# Reading a nanobody interface, edit by edit

The target is an ABM domain-containing protein from Pseudomonadota: MIIRSAVLEGEVPEADRAHFDRQMRETVLPAIRRYPGIRDVKLRWAAEQEAGAPPVYVVFDLHFDSLEAMHQALASEIRQEVRQQLGTIMPLFQGRVYHLVMSQDA

The starting binder is a nanobody (VHH): EVQLVESGGGLVQPGRSLTLSCAASGFTVSTYIMGWYRQAPGKQRELVAAIFEGSTYYADSVKGRFTISRDNAKNSIYLQMNSLRPEDTALYYCAAKDLSSRKRYWGQGTQVTVSS

The two are predicted to dock like this:
């Protein structure tokens, strides 16, 4: 199992937070679920930050059967839709985004 | 050496139009989140419009009146401001954000004053 995590490290100003979170849940997440070959996607919201840990805001975990399945999904037209939807709200995000591509043991 | 240079601000009458320009150097505008912010006296700086990939964002207060655009060949962004109102009076800043970094880059700002 391959898990591609998009980690949003940072914050959203309080006035924009409700809109940002709603768009992630109601627009971005459903579009990600339409990636060809995707097995699952989970949103994980930061609940607590321990001392010394990076200030993660939210993580998207995309589950694929293989690296090949992941690459085919990311080459699809759905990726353009996901990027466009993110583009409408990412200006509100104060932080950085990075990806972890990891193999999950059985 | 990232630089953002705004131009096009000025004094205009209500109901008129103005175009702001922002020339960028040290990075490619098509790979960044590019935006226009404004700060009126006594208020916090607010995001007015942004462009990223093929998508645009507008604050509710300017929707239908303002248009952000990008010219990749000139490495520039623009803000077309129509139907200007006194409440649009502010110092307008061009901003650039690379998603792989926490850093946001700012221009020095260009003043827009809407008054009779």
């Amino acid at each position: 199992m391959i898990i591609r995590s998009a980690v949003l490290e940072g914050e959203v100003p309080e006035a924009d937070r409700a809109h940002f979170d709603r768009q992630m849940r109601e627009t971005v997440l459903p579009a990600i679920r339409r990636y060809p070959g995707i097995r699952d996607v989970k949103l994980r919201w930061a609940a607590e930050q321990e001392a010394g840990a990076p200030p993660v805001y939210v993580v998207f975990d995309l589950h694929f059967d293989s690296l090949e399945a992941m690459h085919q999904a990311l080459a699809s037209e759905i990726r353009q839709e996901v990027r466009q939807q993110l583009g409408t709200i990412m200006p509100l995000f104060q932080g950085r985004v990075y990806h972890l591509v990891m193999s999950q043991d059985a | 050496e990232v630089q953002l240079v705004e131009s096009g601000g000025g004094l205009v009458q209500p109901g008129r139009s103005l175009t702001l320009s922002c020339a960028a150097s040290g990075f490619t505008v098509s790979t960044y989140i590019m935006g226009w912010y404004r700060q009126a006296p006594g208020k916090q700086r607010e995001l007015v419009a942004a462009i990223f990939e093929g998508s645009t964002y507008y604050a509710d207060s300017v929707k239908g009146r303002f248009t952000i655009s990008r010219d990749n060949a000139k490495n520039s962004i623009y803000l077309q401001m129509n139907s200007l109102r006194p409440e649009d009076t502010a110092l307008y800043y061009c901003a650039a954000k690379d998603l792989s970094s926490r850093k946001r880059y700012w221009g020095q700002g260009t003043q827009v004053t809407v008054s009779s």

Residues are numbered sequentially along each chain, rather than by an antibody scheme. The site on the target runs from a helical stretch (R83, Q84, L86, G87, T88, M90, P91 and L92) through a loop at F93 into a strand (G95, R96 and V97).

At the start, the binder's CDR2 lies against the helical part, while I33 of CDR1, framework L47 and A50 of CDR2 gather around target P91. CDR3 reaches along the strand.

All structures and binding outcomes here are computational estimates, and none has been measured. Each variant is built on the best design so far, called the baseline, and compared with it.

## 1. Y57->E/L99->I

Binder Y57, in CDR2, rests against target T88. Binder L99, in CDR3, touches target M90 and shares a backbone hydrogen bond with V97. The pair of edits is expected to weaken binding greatly, so the baseline stays.

The variant has no reliable modelled pose to inspect. Trading an aromatic ring for a charged group is the more drastic change, but this variant alone cannot assign blame.

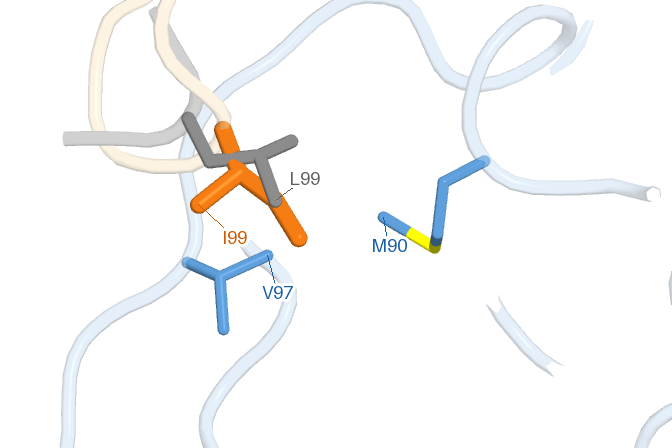
L99->I beside target M90 and V97, with the variant laid onto the earlier pose (old side chain gray, new one orange, target residues blue). In every panel, a dashed line is a polar contact in that particular model; only those that persist from model to model count as bonds in the text.

## 2. L99->I

Here binder L99, with its M90 contact and backbone bond to target V97, changes on its own. The prediction flags L99->I as probably indistinguishable from the baseline, and it is not kept.

Isoleucine preserves both interactions and also leans on V97. The position seems to accept either of these equally sized aliphatic side chains, which points to Y57->E as the likely problem in variant 1.

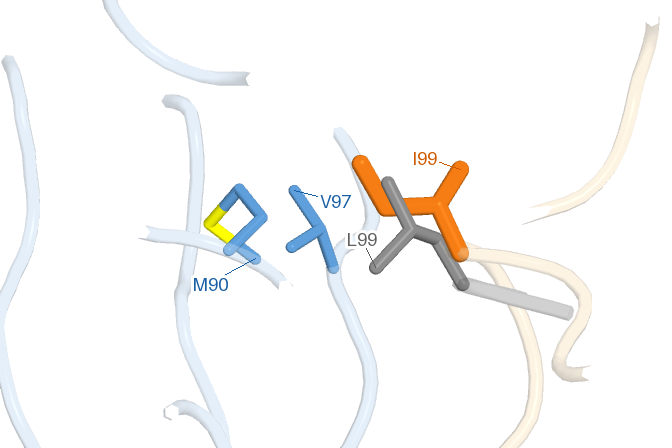
L99->I with target M90 and V97.

## 3. S55->Q/R102->N

Binder S55, in CDR2, hydrogen-bonds to the backbone of target Q84 and sits against Q84 and G87. Binder R102, in CDR3, touches target G95. Judged against the baseline, these edits give diminished predicted binding and are dropped.

Q55 meets target T88 instead, while N102 bonds to the backbone of F93 and G95 and lies along the strand. Elsewhere, binder K97 trades its bond to target G95 for bonds to M90 and F93. Binder E53 loses its salt bridge to R83, and L99 touches R83 but loses its backbone bond to V97. The interface appears to have shifted at a net cost, though either edit could be responsible.

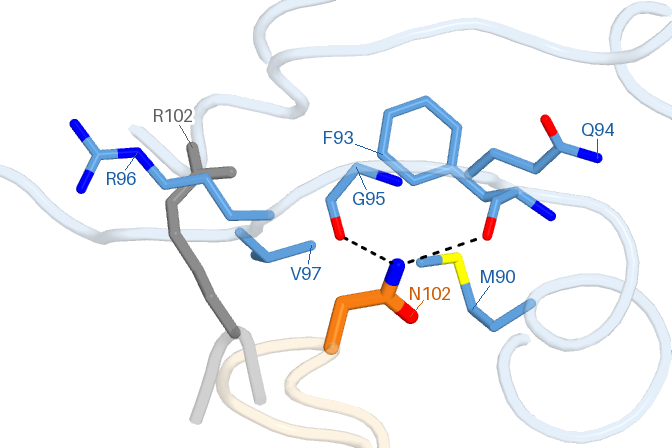
R102->N with target M90 and F93 through V97, the old binder laid onto the new pose.

## 4. F52->S

The ring of binder F52, in CDR2, lies over target G87. It seems that F52->S, placed in the baseline, is inconsequential for predicted binding, so F52 stays.

Serine only grazes G87. Meanwhile, binder K97 leaves target G95 to bond with the backbone of M90 and P91 and rest against P91. That rearrangement may offset the missing ring, or the ring may contribute little here.

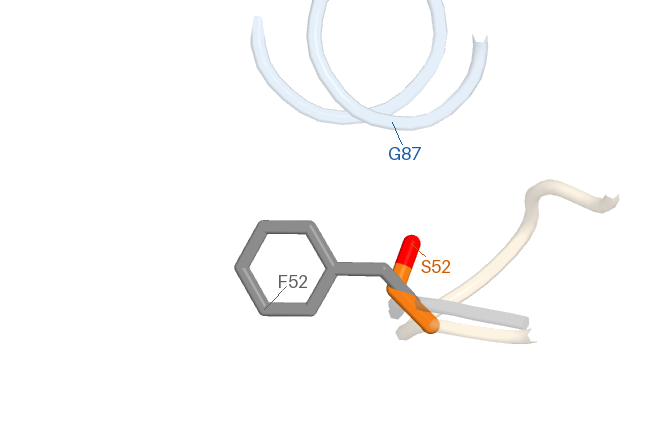
F52->S next to target G87.

## 5. F52->H/S55->K

Binder F52 and S55 both contact target G87, and S55 also bonds to the backbone of Q84. The pair versus the baseline: predicted to be much weaker. Neither edit is kept.

No dependable pose emerges. Since position 52 tolerates serine, a long, charged lysine close to the helix is a plausible culprit, but histidine could carry a cost of its own.

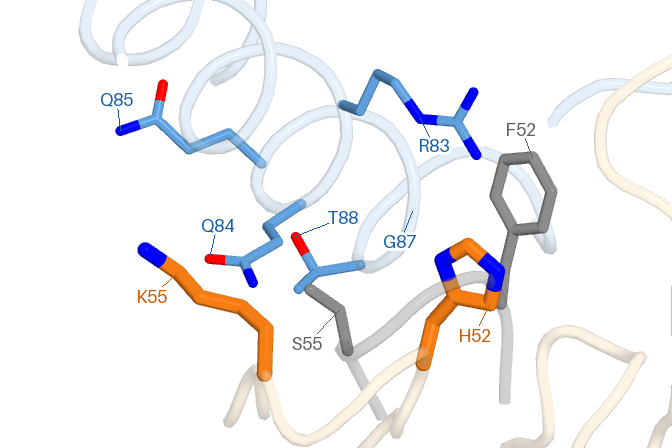
F52->H/S55->K near target R83, Q84, Q85, G87 and T88.

## 6. K97->S

Binder K97, in CDR3, donates a hydrogen bond to the backbone of target G95. K97->S is expected to weaken binding sharply, and the lysine stays.

The binder can no longer be placed with confidence. Lysine finds a backbone partner even in the rearranged variants 3 and 4, and serine probably lacks the reach to do so. The lost positive charge may matter too.

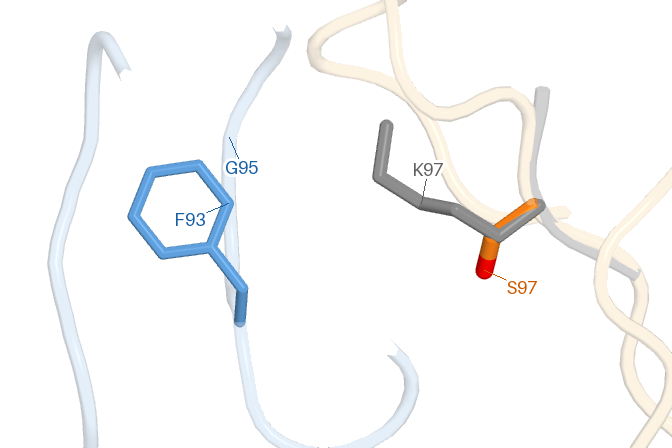
K97->S near target F93 and G95, with the variant laid onto the earlier pose.

## 7. E53->Y/L99->I

Binder E53, in CDR2, forms a salt bridge with target R83, while L99 contacts target M90 and the V97 backbone. This pair is flagged in the prediction as probably tighter than the baseline, and it becomes the new baseline.

Y53 lies against R83, and I99 adds packing with V97 while keeping its backbone bond. Because L99->I alone is neutral, the gain likely comes from tyrosine. Its ring may offer arginine a well-fitting flat surface, worth more than a salt bridge that must compete with water.

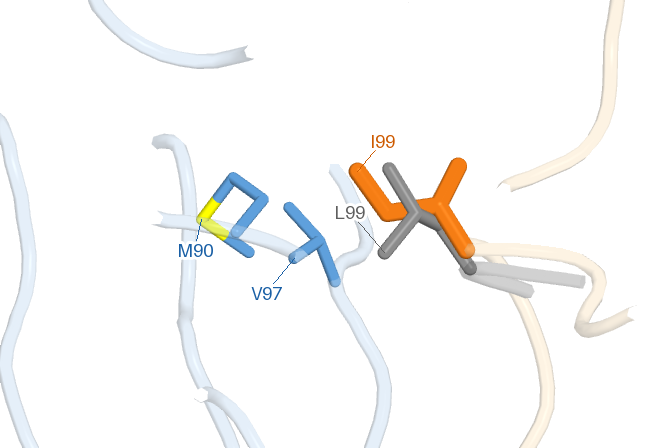
The L99->I edit of this pair, with target M90 and V97.

## 8. S55->G

In the new baseline, binder S55 bonds to the backbone of target Q84 and touches G87 and T88. Judged against that baseline, S55->G confers improved predicted binding and is carried forward.

Glycine gives up the hydrogen bond and only brushes those residues, so the contacts do not explain the gain. Having no side chain may let CDR2 turn more comfortably or settle against the helix with less crowding.

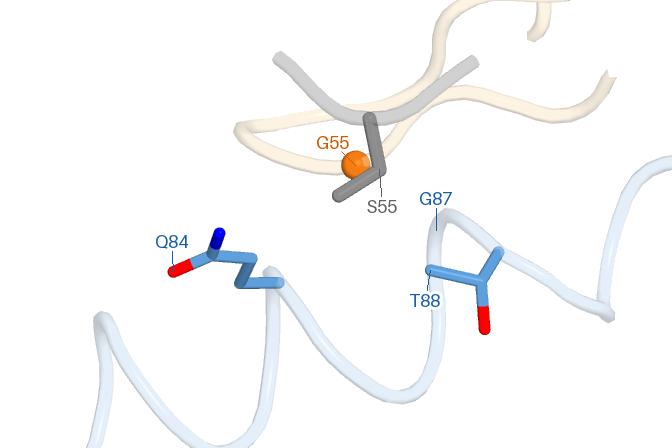
S55->G opposite target Q84, G87 and T88.

## 9. Y53->S/Y57->A

Binder Y53 rests on target R83, and Y57 now sits against target L92. Shrinking both appears strongly unfavorable to modelled binding, and the baseline is unchanged.

There is no trustworthy pose. Removing both rings presumably strips CDR2 of much of its packing on the helical stretch, although their separate contributions cannot be read from this variant.

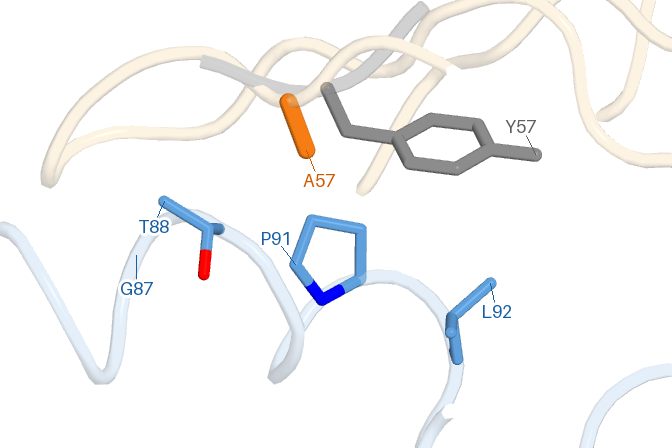
Y57->A with target G87, T88, P91 and L92.

## 10. F52->W/R102->P

Binder F52 now touches target G87 and M90. Binder R102 touches target G95 and bonds to the backbone of E9. These edits versus the baseline: stronger, as computed. Both are carried forward.

W52 extends to L86 while still covering G87 and M90. P102 gives up the E9 bond and nestles against G95 and R96. The larger ring may cover the helix better, and proline may stiffen CDR3 in a useful shape, but neither edit can be credited alone.

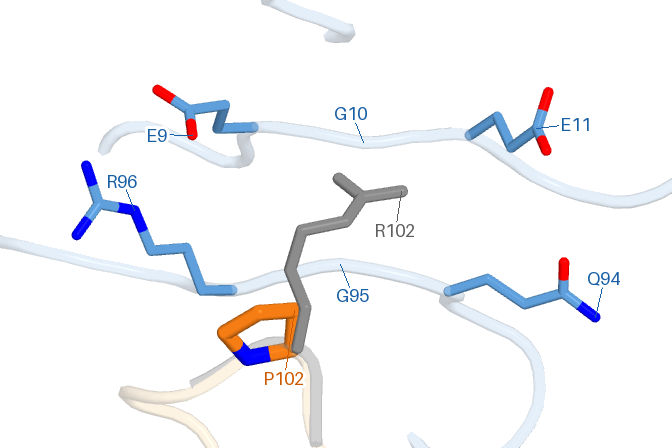
R102->P with target E9, G10, E11, Q94, G95 and R96.

## 11. I99->F

Binder I99 sits against target M90 and V97 and pairs with the V97 backbone. I99->F is expected to weaken binding substantially, so isoleucine remains.

Phenylalanine keeps those interactions and also reaches F93 and R96, so lost contacts are not the explanation. The ring may simply be too bulky for the space between helix and strand. Touching more of the target does not guarantee a better fit.

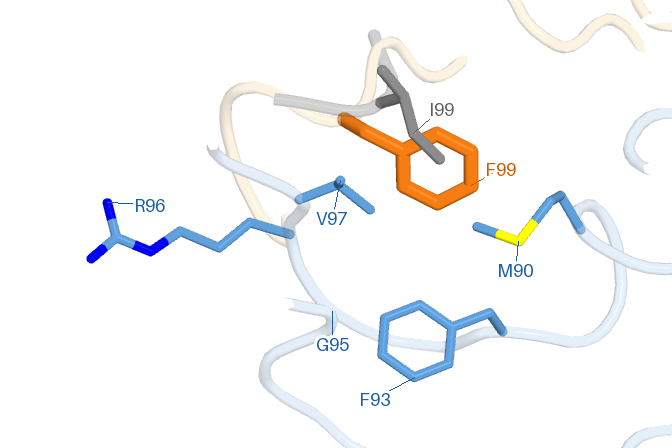
I99->F among target M90, F93, G95, R96 and V97.

## 12. Y53->E/G55->S

Binder Y53 lies on target R83, and G55 skims Q84, G87 and T88. Both return to their starting residues. The prediction flags this pair as probably far looser than the baseline, and it is set aside.

The salt bridge to R83 and the hydrogen bond to Q84 both reappear, with S55 touching G87. In line with variants 7 and 8, this part of the helix seems to prefer tyrosine and glycine over those polar links.

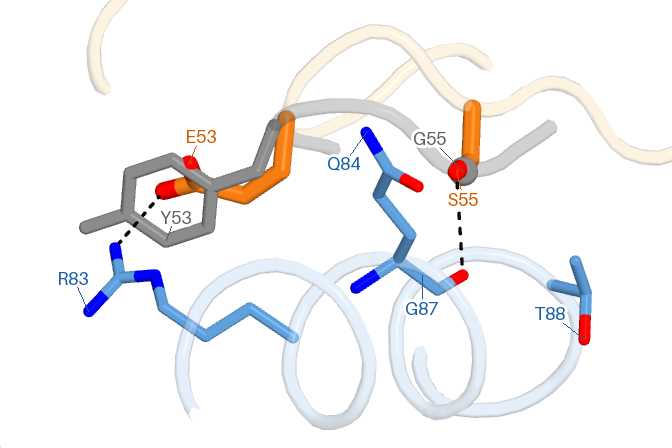
Y53->E/G55->S with target R83, Q84, G87 and T88.

## 13. I33->Q/W52->I

Binder I33, in CDR1, contacts target M90 and P91, while W52 covers L86, G87 and M90. Judged against the baseline, the pair lowers predicted binding and is not kept.

Q33 retains only P91, and I52 touches G87 and P91, so neither reaches M90. Binder Y57 picks up target P91, while P102 slips off G95. Thinner hydrophobic cover over L86 and M90 is a likely cause, though the two edits are not separated.

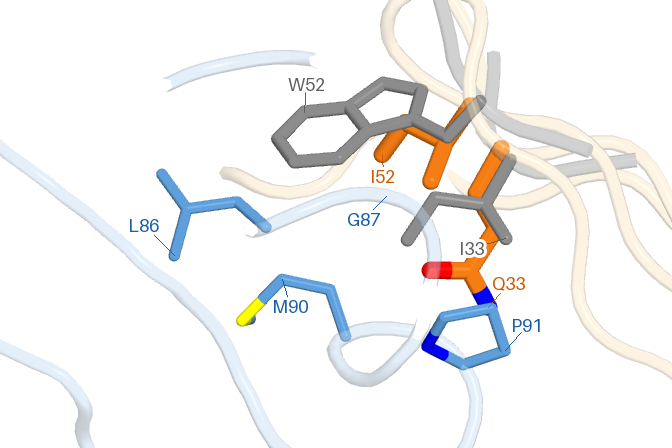
I33->Q/W52->I with target L86, G87, M90 and P91.

## 14. K97->S

Binder K97 still bonds to the backbone of target G95, now with different residues around it than in variant 6. In this baseline, K97->S seems highly unfavorable to predicted binding and is discarded.

Again no convincing pose is found. The edits accumulated elsewhere apparently cannot stand in for the lysine.

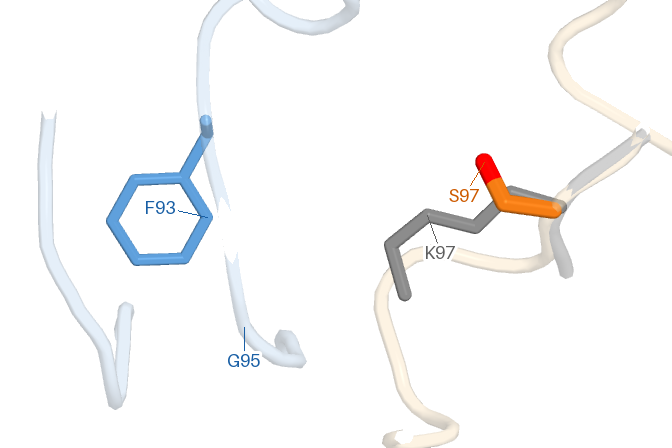
K97->S beside target F93 and G95, with the variant overlaid on the earlier pose.

## 15. I99->A/R104->N

Binder I99 contacts target M90 and V97, whereas R104, also in CDR3, only grazes target P91 and F93. The pair versus the baseline: far weaker in the prediction. The baseline holds.

The pose is too uncertain to interpret. Alanine could still make a backbone bond but would offer little packing, which may explain the drop. A role for R104 or its charge cannot be excluded.

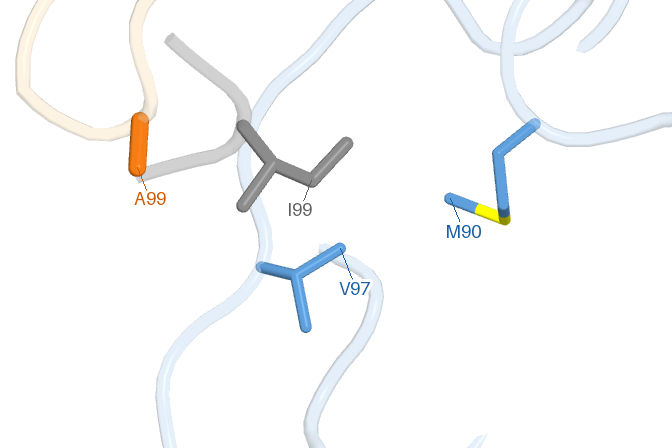
I99->A near target M90 and V97, with the variant laid onto the earlier pose.

## 16. Y53->W

Binder Y53, lying against target R83, is exchanged for another aromatic residue. Y53->W is expected to weaken binding severely, so tyrosine stays.

Without a reliable pose, the cause is uncertain. Tryptophan may be too wide here, or the tyrosine hydroxyl may matter. An aromatic ring alone does not seem sufficient.

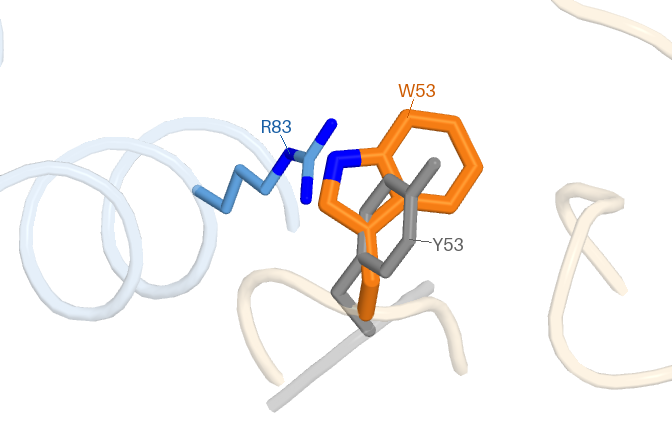
Y53->W beside target R83, with the variant laid onto the earlier pose.

## What this target wants

The best design in the series is variant 10: EVQLVESGGGLVQPGRSLTLSCAASGFTVSTYIMGWYRQAPGKQRELVAAIWYGGTYYADSVKGRFTISRDNAKNSIYLQMNSLRPEDTALYYCAAKDISSPKRYWGQGTQVTVSS

It carries F52->W/E53->Y/S55->G/L99->I/R102->P and is predicted to bind far better than the start, with moderate confidence in the modelled interface.

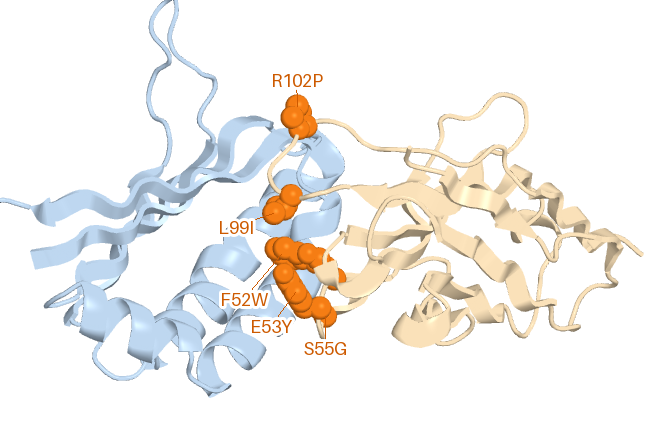
The final complex, with the target pale blue, the binder pale orange and side chains that differ from the start as orange spheres.

Along the target's helical stretch, the predictions favor aromatic packing from CDR2: tyrosine at binder position 53 against R83, tyrosine at 57 against L92, and tryptophan at 52 across L86, G87 and M90. Between them, they favor glycine at 55. Binder I33, L47 and A50 supply a nonpolar surround for target P91, though none is tested alone.

Along the strand, they favor lysine at binder position 97, reaching the backbone of target G95, and isoleucine or leucine at 99, touching M90 and pairing with the V97 backbone. Proline at 102 fits against G95 and R96, although its benefit is seen only together with W52.

The predictions argue against serine at 97, phenylalanine at 99, tryptophan at 53 and glutamate at 53 or 57. Paired edits also cast doubt on long side chains at 55 and on trimming the packing residues. Overall, they favor side chains sized to their spot over extra bulk or extra polar bonds, with the links to the target's strand backbone kept intact.